Scientist: The target is glutathione S-transferase from Passeriformes: LFQQVPMVEIDGMKMVQTRAIANYISTKYNLYGKDLKERALIDMYVEGMFDLNELLMTYVIQPADKKEQHYANMMDKTENRYFPVFEKVLKDHGKDFLVGNQLSRADVQLLEIILMVEEWEPGILAKFPLLQVNEWAV

The starting nanobody, numbered sequentially along its chain, is: EVKLVESGGGLVQPGGSLRLSCAASGSIFGPSLMGWYRQTPGKQRDLVADIYRYGGPKYGDSVKGRFTISRDNTKNTVYLQMNSLKPEDTAVYYCYGRRKGLPPYWGQGTQVTVSS

The predicted pose of the binder on its target:
Amino acid sequence: LFQQVPMVEIDGMKMVQTRAIANYISTKYNLYGKDLKERALIDMYVEGMFDLNELLMTYVIQPADKKEQHYANMMDKTENRYFPVFEKVLKDHGKDFLVGNQLSRADVQLLEIILMVEEWEPGILAKFPLLQVNEWAV
Amino acid sequence: EVKLVESGGGLVQPGGSLRLSCAASGSIFGPSLMGWYRQTPGKQRDLVADIYRYGGPKYGDSVKGRFTISRDNTKNTVYLQMNSLKPEDTAVYYCYGRRKGLPPYWGQGTQVTVSS
């Protein structure tokens, strides 16, 4: 299919695009919360994670003379804005999962972001013990 | 443009000590991995030590226990404290830095000579 992206086979389908895969799994296993309140929280957290993902992915396309500033900004935002917020959410909700004390679409998206950030900065989760626990539980 | 600038090399007697420094100039955040390789004439570059911004150090077997790498992330600078130096440690020491998705950065090298 798309030569430049990972391909995953799931339930007899060959899938690419990480969001499509995450959405398929979330629908199959009913990971959208138990009610409208939980669904709204899940959607809100996922949109924040999309914002961070866009910031990270934009690094690749930066002109050479702007890459250093962009990298510094994206890592500052990750370490000082986004990861602390999600760490606090996990703390407020009992440590393992972002919403409803059970796996949801928000945790699946968080795992993707955590794995991406760790590829660039191994060890960054040492400051965020609850994000480490969530990574292992998902 | 990121440049690695080494300092601290020189001539020292066996058993002595030296401290190398390497600053990543032109970088606001610095490479995620920084460290040192060394090369003697006619041989490949060998890992001496490296360290991630958020991780602990890694050492080559021949220097473990004698050398200590440390890092100041606010200055984008890595240090190599070399103790109990031996003639076998004589080499050009190259600073090394790496960020995912980019070619590695190399310094110009600094000579360390351990001799009576």
């Amino acid at each position: 299919l798309f030569q430049q992206v990972p391909m995953v086979e799931i339930d007899g389908m060959k899938m690419v695009q990480t969001r499509a895969i995450a959405n398929y799994i979330s629908t199959k296993y009913n990971l959208y919360g138990k009610d409208l309140k939980e669904r709204a929280l899940i959607d809100m957290y996922v949109e924040g994670m999309f914002d961070l993902n866009e910031l990270l992915m934009t690094y690749v396309i930066q002109p050479a003379d702007k890459k250093e500033q962009h990298y510094a900004n994206m890592m500052d935002k990750t370490e000082n804005r986004y990861f602390p917020v999600f760490e606090k959410v996990l703390k407020d909700h009992g440590k393992d999962f972002l919403v409803g004390n059970q796996l949801s679409r928000a945790d699946v998206q968080l795992l993707e972001i955590i794995l991406m950030v760790e590829e660039w900065e191994p060890g960054i989760l040492a400051k965020f013990p609850l994000l480490q626990v969530n990574e292992w539980a998902v | 443009e990121v440049k690695l600038v080494e300092s601290g090399g020189g001539l020292v007697q066996p058993g002595g000590s030296l401290r190398l420094s390497c600053a990543a100039s032109g970088s606001i955040f610095g490479p995620s991995l920084m460290g040192w390789y060394r090369q003697t004439p006619g041989k490949q570059r060998d890992l001496v030590a490296d360290i991630y911004r958020y991780g602990g150090p890694k050492y080559g077997d021949s220097v473990k226990g004698r050398f200590t790498i440390s890092r100041d992330n606010t200055k984008n600078t890595v240090y190599l404290q070399m103790n109990s130096l031996k003639p076998e440690d004589t080499a050009v020491y190259y600073c090394y830095g790496r960020r995912k998705g980019l070619p590695p950065y190399w310094g110009q090298g600094t000579q360390v000579t351990v001799s009576s």

Every structure and effect on binding here is computed, not measured.

What happens when the binder takes S27N in CDR1, with K100D and L102F in CDR3?

Colleague: Predicted binding is greatly reduced. Originally, S27 hydrogen-bonds to target E68, L102 grazes target Y59, and K100 lies against target W120 and forms a salt bridge with E119. The variant has no reliable placement. Aspartate may repel E119, but that mutation isn't tested alone.

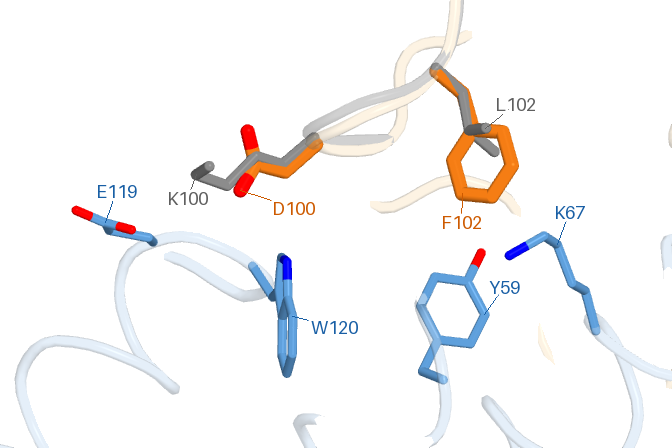
K100D and L102F overlaid on the earlier pose near target Y59, K67, E119 and W120, with old side chains gray, new ones orange and target residues blue. The close-ups each come from a single predicted structure, whose polar contacts are dashed; the text goes by what most predictions agree on, which may be fewer bonds.

Scientist: What about G26F in CDR1 with Y54F in CDR2?

Colleague: The calculation disfavors it. G26 only brushes target E68, and F26 finds no lasting contact. F54 keeps the tyrosine's packing against target E79, E121, G123 and I124, but lacks the hydroxyl that hydrogen-bonds to E79. That bond may matter, though G26F could share the blame.

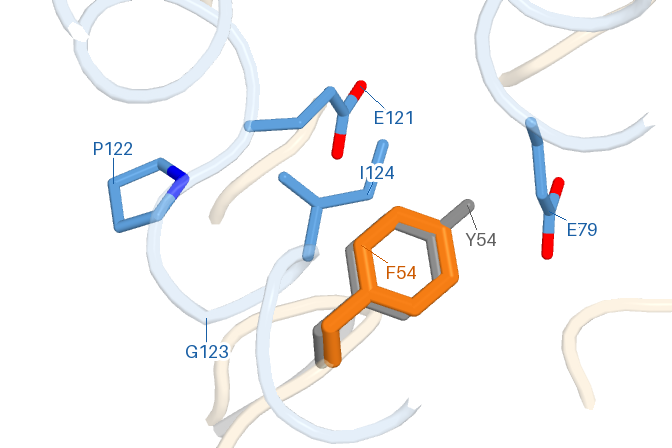
Y54F beside target E79 and E121 through I124.

Scientist: And tryptophans in both loops, F29W and Y54W?

Colleague: That's a large predicted loss, with no dependable pose. Binder F29 normally rests on the target helix at Y71, A72 and M75. The larger rings may fit poorly there or in Y54's place beside target E79.

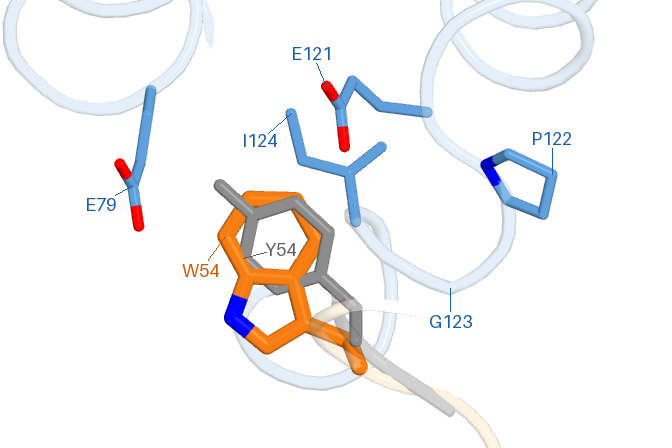
Y54W near target E79 and E121 through I124.

Scientist: Suppose F29W comes with S27R instead.

Colleague: It underperforms in silico. R27 only skims target E68, where serine made a hydrogen bond. W29 keeps target A72 and M75 but loses Y71. Elsewhere, binder R53 gains packing with target E121, while binder Y54 loses packing with E79. Added bulk may shift the loops.

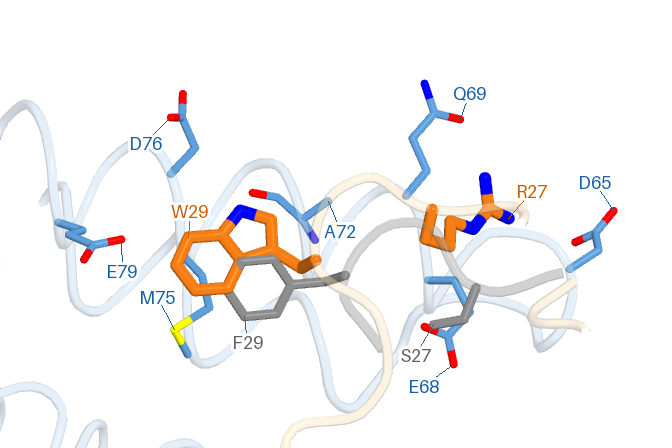
F29W and S27R near target E68, A72 and M75.

Scientist: How does S32N in CDR1 fare with Y52W and Y54K in CDR2?

Colleague: It is strongly disfavored, and its position on the target is uncertain. In the working design, S32 hydrogen-bonds to the backbone of target W120, and Y52 leans on target P122. Lysine at 54 might seem suited to the nearby glutamates, but it gives up the ring's broad packing surface. The effects can't be separated.

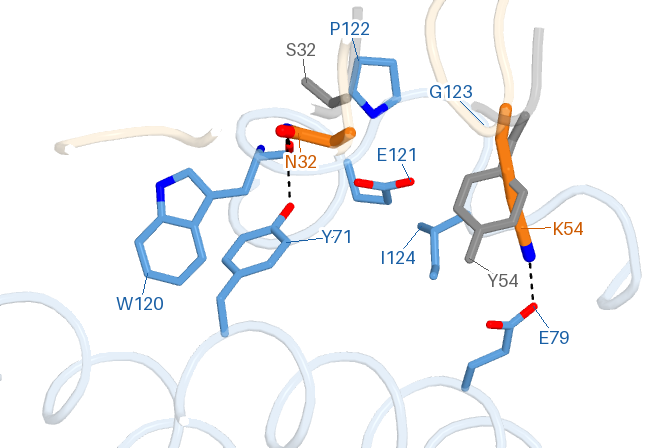
Y54K and S32N near target Y71, E79, W120 and E121.

Scientist: What do R53L and Y54R do in CDR2?

Colleague: Predicted binding drops sharply, leaving no trustworthy pose. Leucine cannot keep R53's salt bridge to target E121. Moving the positive charge one position along doesn't compensate, perhaps because it also costs Y54's ring.

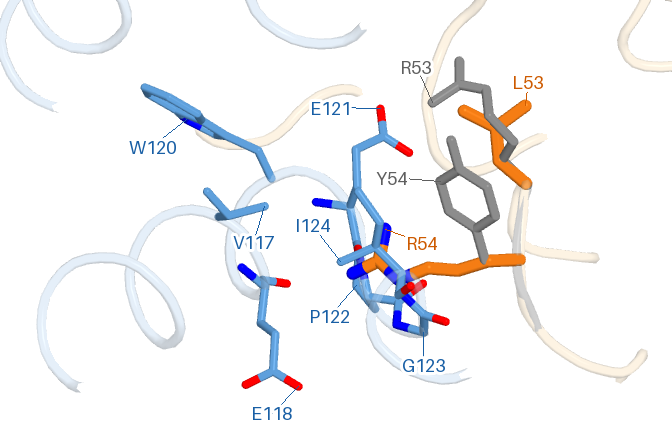
Y54R and R53L overlaid on the earlier pose near target E118, E121 and I124.

Scientist: How about I28Y alone, in CDR1?

Colleague: It's a predicted loss. I28 sits against target E68, Q69 and A72, whereas Y28 makes no persistent contact. Binder S27 also loses its hydrogen bond to E68, and binder Y105 gains one. The tyrosine seems to unsettle this part of CDR1.

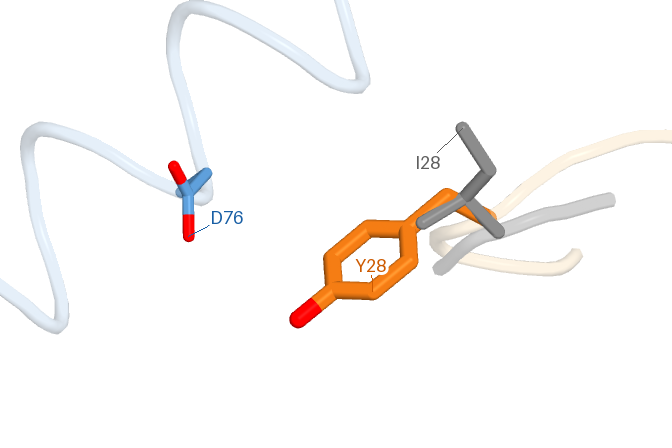
I28Y near target D76, with the old binder overlaid on the new pose.

Scientist: What if F29I and Y54W are combined with R99Y in CDR3?

Colleague: The variant underperforms badly in silico, with no credible docking. Binder R99 ordinarily forms a salt bridge with target E68 and touches Y71. That bridge goes, along with F29's ring and Y54's hydroxyl. Y54W has now appeared in both of these tryptophan-54 losses, but never alone.

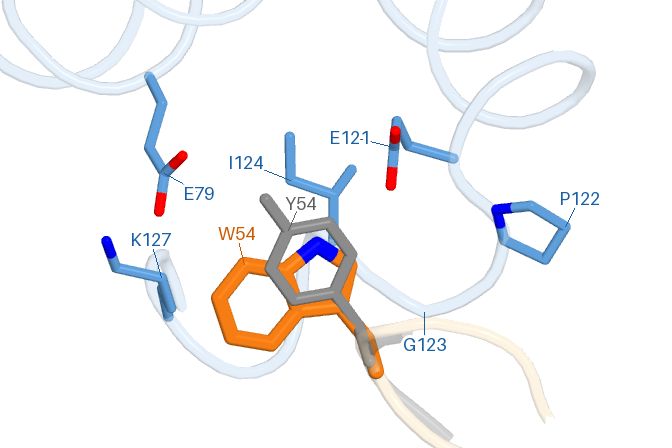
Y54W near target E79, E121, I124 and K127.

Scientist: And F29L by itself?

Colleague: Predicted binding is improved, and this becomes the working design. L29 touches the same target residues as phenylalanine: Y71, A72 and M75. So this hydrophobic patch doesn't require an aromatic partner, although the contacts don't explain why leucine does better.

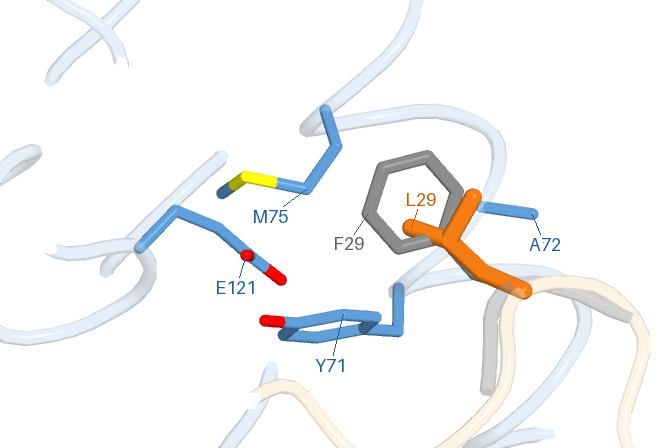
F29L beside target Y71, A72, M75 and E121.

Scientist: From there, what about L29I, with Y52M and G55I in CDR2?

Colleague: The calculation strongly disfavors it and cannot settle on a pose. Isoleucine branches closer to the backbone than leucine and may fit the target's Y71 patch poorly. Binder Y52 and, lightly, G55 both meet target P122, so losing the ring or crowding the glycine's place could also hurt.

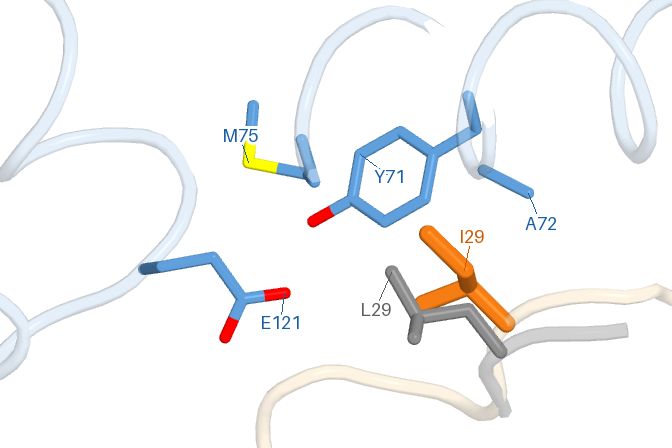
L29I overlaid on the earlier pose near target Y71, A72 and M75.

Scientist: What does the charge reversal R99E do?

Colleague: It causes a large predicted loss on its own, and the binder is no longer placed reliably. R99 pairs with target E68 and lies against Y71. Glutamate would put like charges together, so repulsion is a plausible cause.

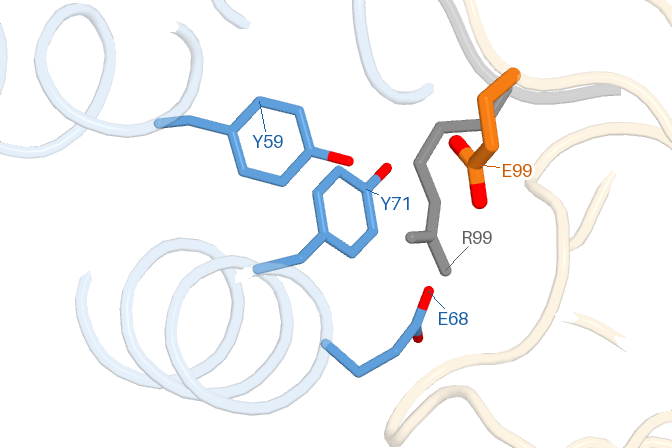
R99E overlaid on the earlier pose near target Y59, E68 and Y71.

Scientist: How does L29Y do with R99Y and K100P?

Colleague: It outperforms the working design in silico and replaces it. Y29 keeps target Y71, A72 and M75 and adds a hydrogen bond to E79. Y99 gives up the salt bridge but lies against target E68 and Y71. P100 loses lysine's bridge to target E119, keeps W120, reaches Y71, and hydrogen-bonds through its backbone to Y59. Proline may also stiffen CDR3.

Elsewhere, the backbones of binder V2 and G55 gain hydrogen bonds to target E68 and the P122 backbone, respectively, and binder Y54 reaches target K127. Binder S27 loses its bond to E68, and I28 leaves target Q69 and A72. No single mutation earns the credit, but those CDR3 salt bridges appear replaceable.

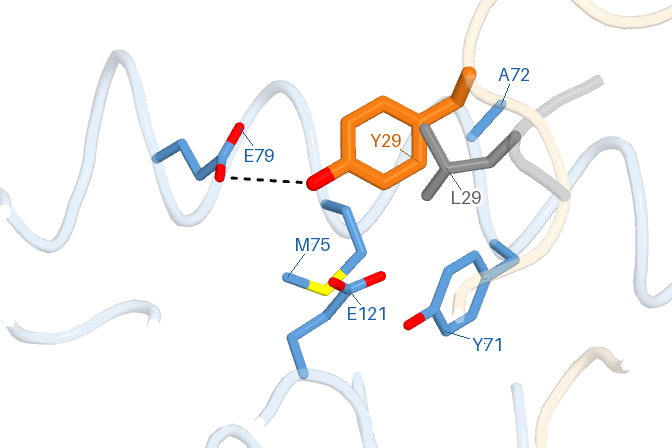
L29Y beside target Y71, A72, M75 and E79.

Scientist: What about charges at those positions: Y29D, Y99D and P100R?

Colleague: Predicted binding is heavily reduced, with no convincing placement. The aspartates remove the rings that meet target Y71 and would bring negative charge near target E79 and E68. Arginine also replaces the compact proline against target Y71 and W120. Any of these could contribute.

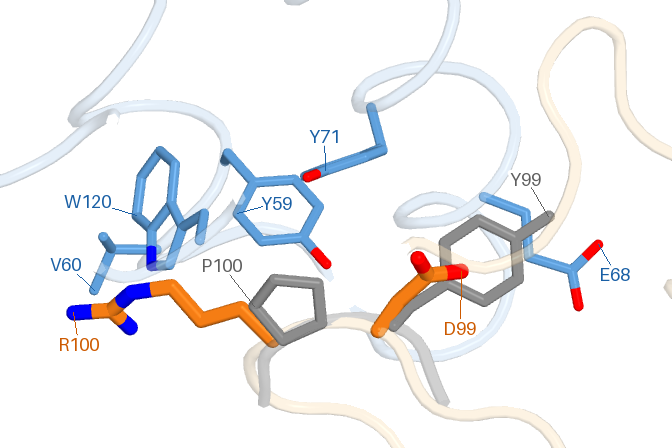
P100R and Y99D overlaid on the earlier pose near target Y59, E68, Y71 and W120.

Scientist: And P100Y with L102Y?

Colleague: Here the predicted loss is large, and the pose is unresolved. In the working design, P100 nestles by target Y59, Y71 and W120, while L102 rests against target A64 and K67. The tyrosines may be too bulky, or the loop may need proline's constraint.

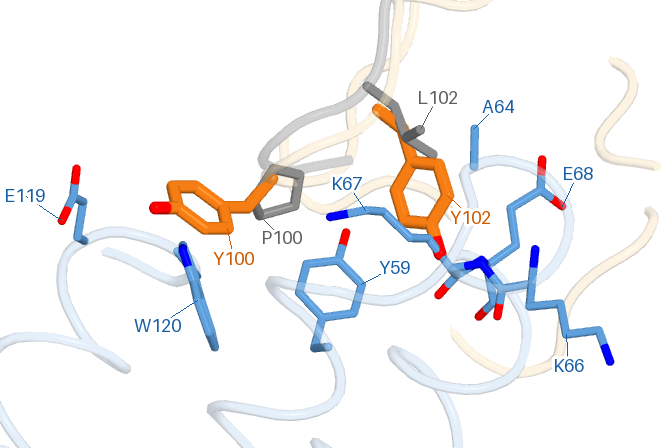
P100Y and L102Y overlaid on the earlier pose near target Y59, A64, K67 and W120.

Scientist: What happens with I28F and S32A in CDR1?

Colleague: The pair gives a predicted gain and is carried forward. I28 has no stable contact in the working design, whereas F28 reaches target A72 and D76. A32 trades serine's hydrogen bond to the target W120 backbone for nonpolar contact with Y71. Either mutation could be responsible. Tyrosine at 28 fared worse earlier, but with different neighbors, so its hydroxyl isn't necessarily the reason.

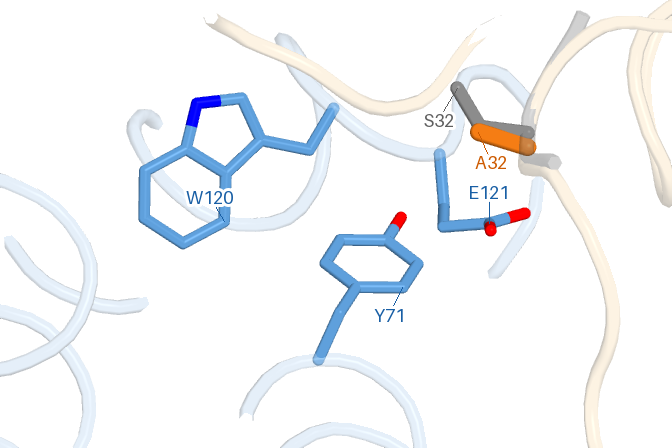
S32A near target Y71, W120 and E121.

Scientist: Which design comes out best overall?

Colleague: That one, carrying I28F, F29Y, S32A, R99Y and K100P. Its predicted binding is greatly improved over the start, and its interface is modelled with confidence. The sequence is: EVKLVESGGGLVQPGGSLRLSCAASGSFYGPALMGWYRQTPGKQRDLVADIYRYGGPKYGDSVKGRFTISRDNTKNTVYLQMNSLKPEDTAVYYCYGRYPGLPPYWGQGTQVTVSS

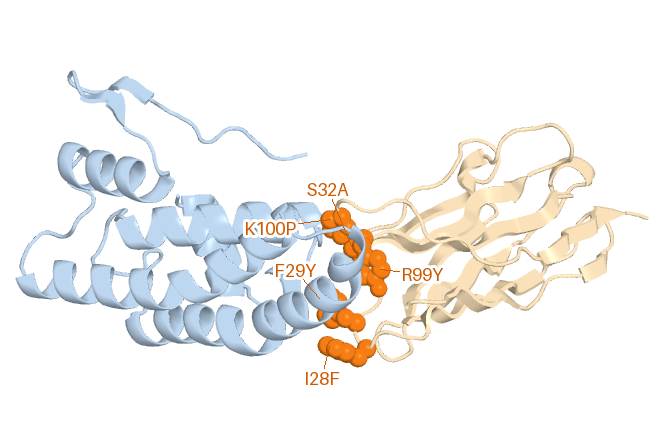
The whole final complex, with the target pale blue, the binder pale orange and side chains that differ from the start as orange spheres.

Scientist: So what does this target want from a binder?

Colleague: The predictions favor uncharged packing around target Y71, A72 and M75, supported by hydrogen bonds to nearby glutamates. On the binder, that means leucine or tyrosine at 29, with tyrosine also reaching target E79. Phenylalanine at 28 works alongside a small alanine at 32. CDR3 does well with Y99 and P100 against target Y71 and L102 against A64 and K67, while binder Y105 and the V2 backbone hydrogen-bond to target E68.

CDR2 is best left as it starts: Y52 and G55 at target P122, positive R53 paired with target E121, and Y54 offering both a ring and a hydroxyl to target E79.

The clearest thing to avoid is negative charge at binder position 99, facing target E68. Acidic residues at 29 or 100, tryptophan or isoleucine at 29, replacements for Y54, and aromatic bulk at 100 or 102 also appear only in disfavored variants, though always alongside other mutations, so those warnings are less certain.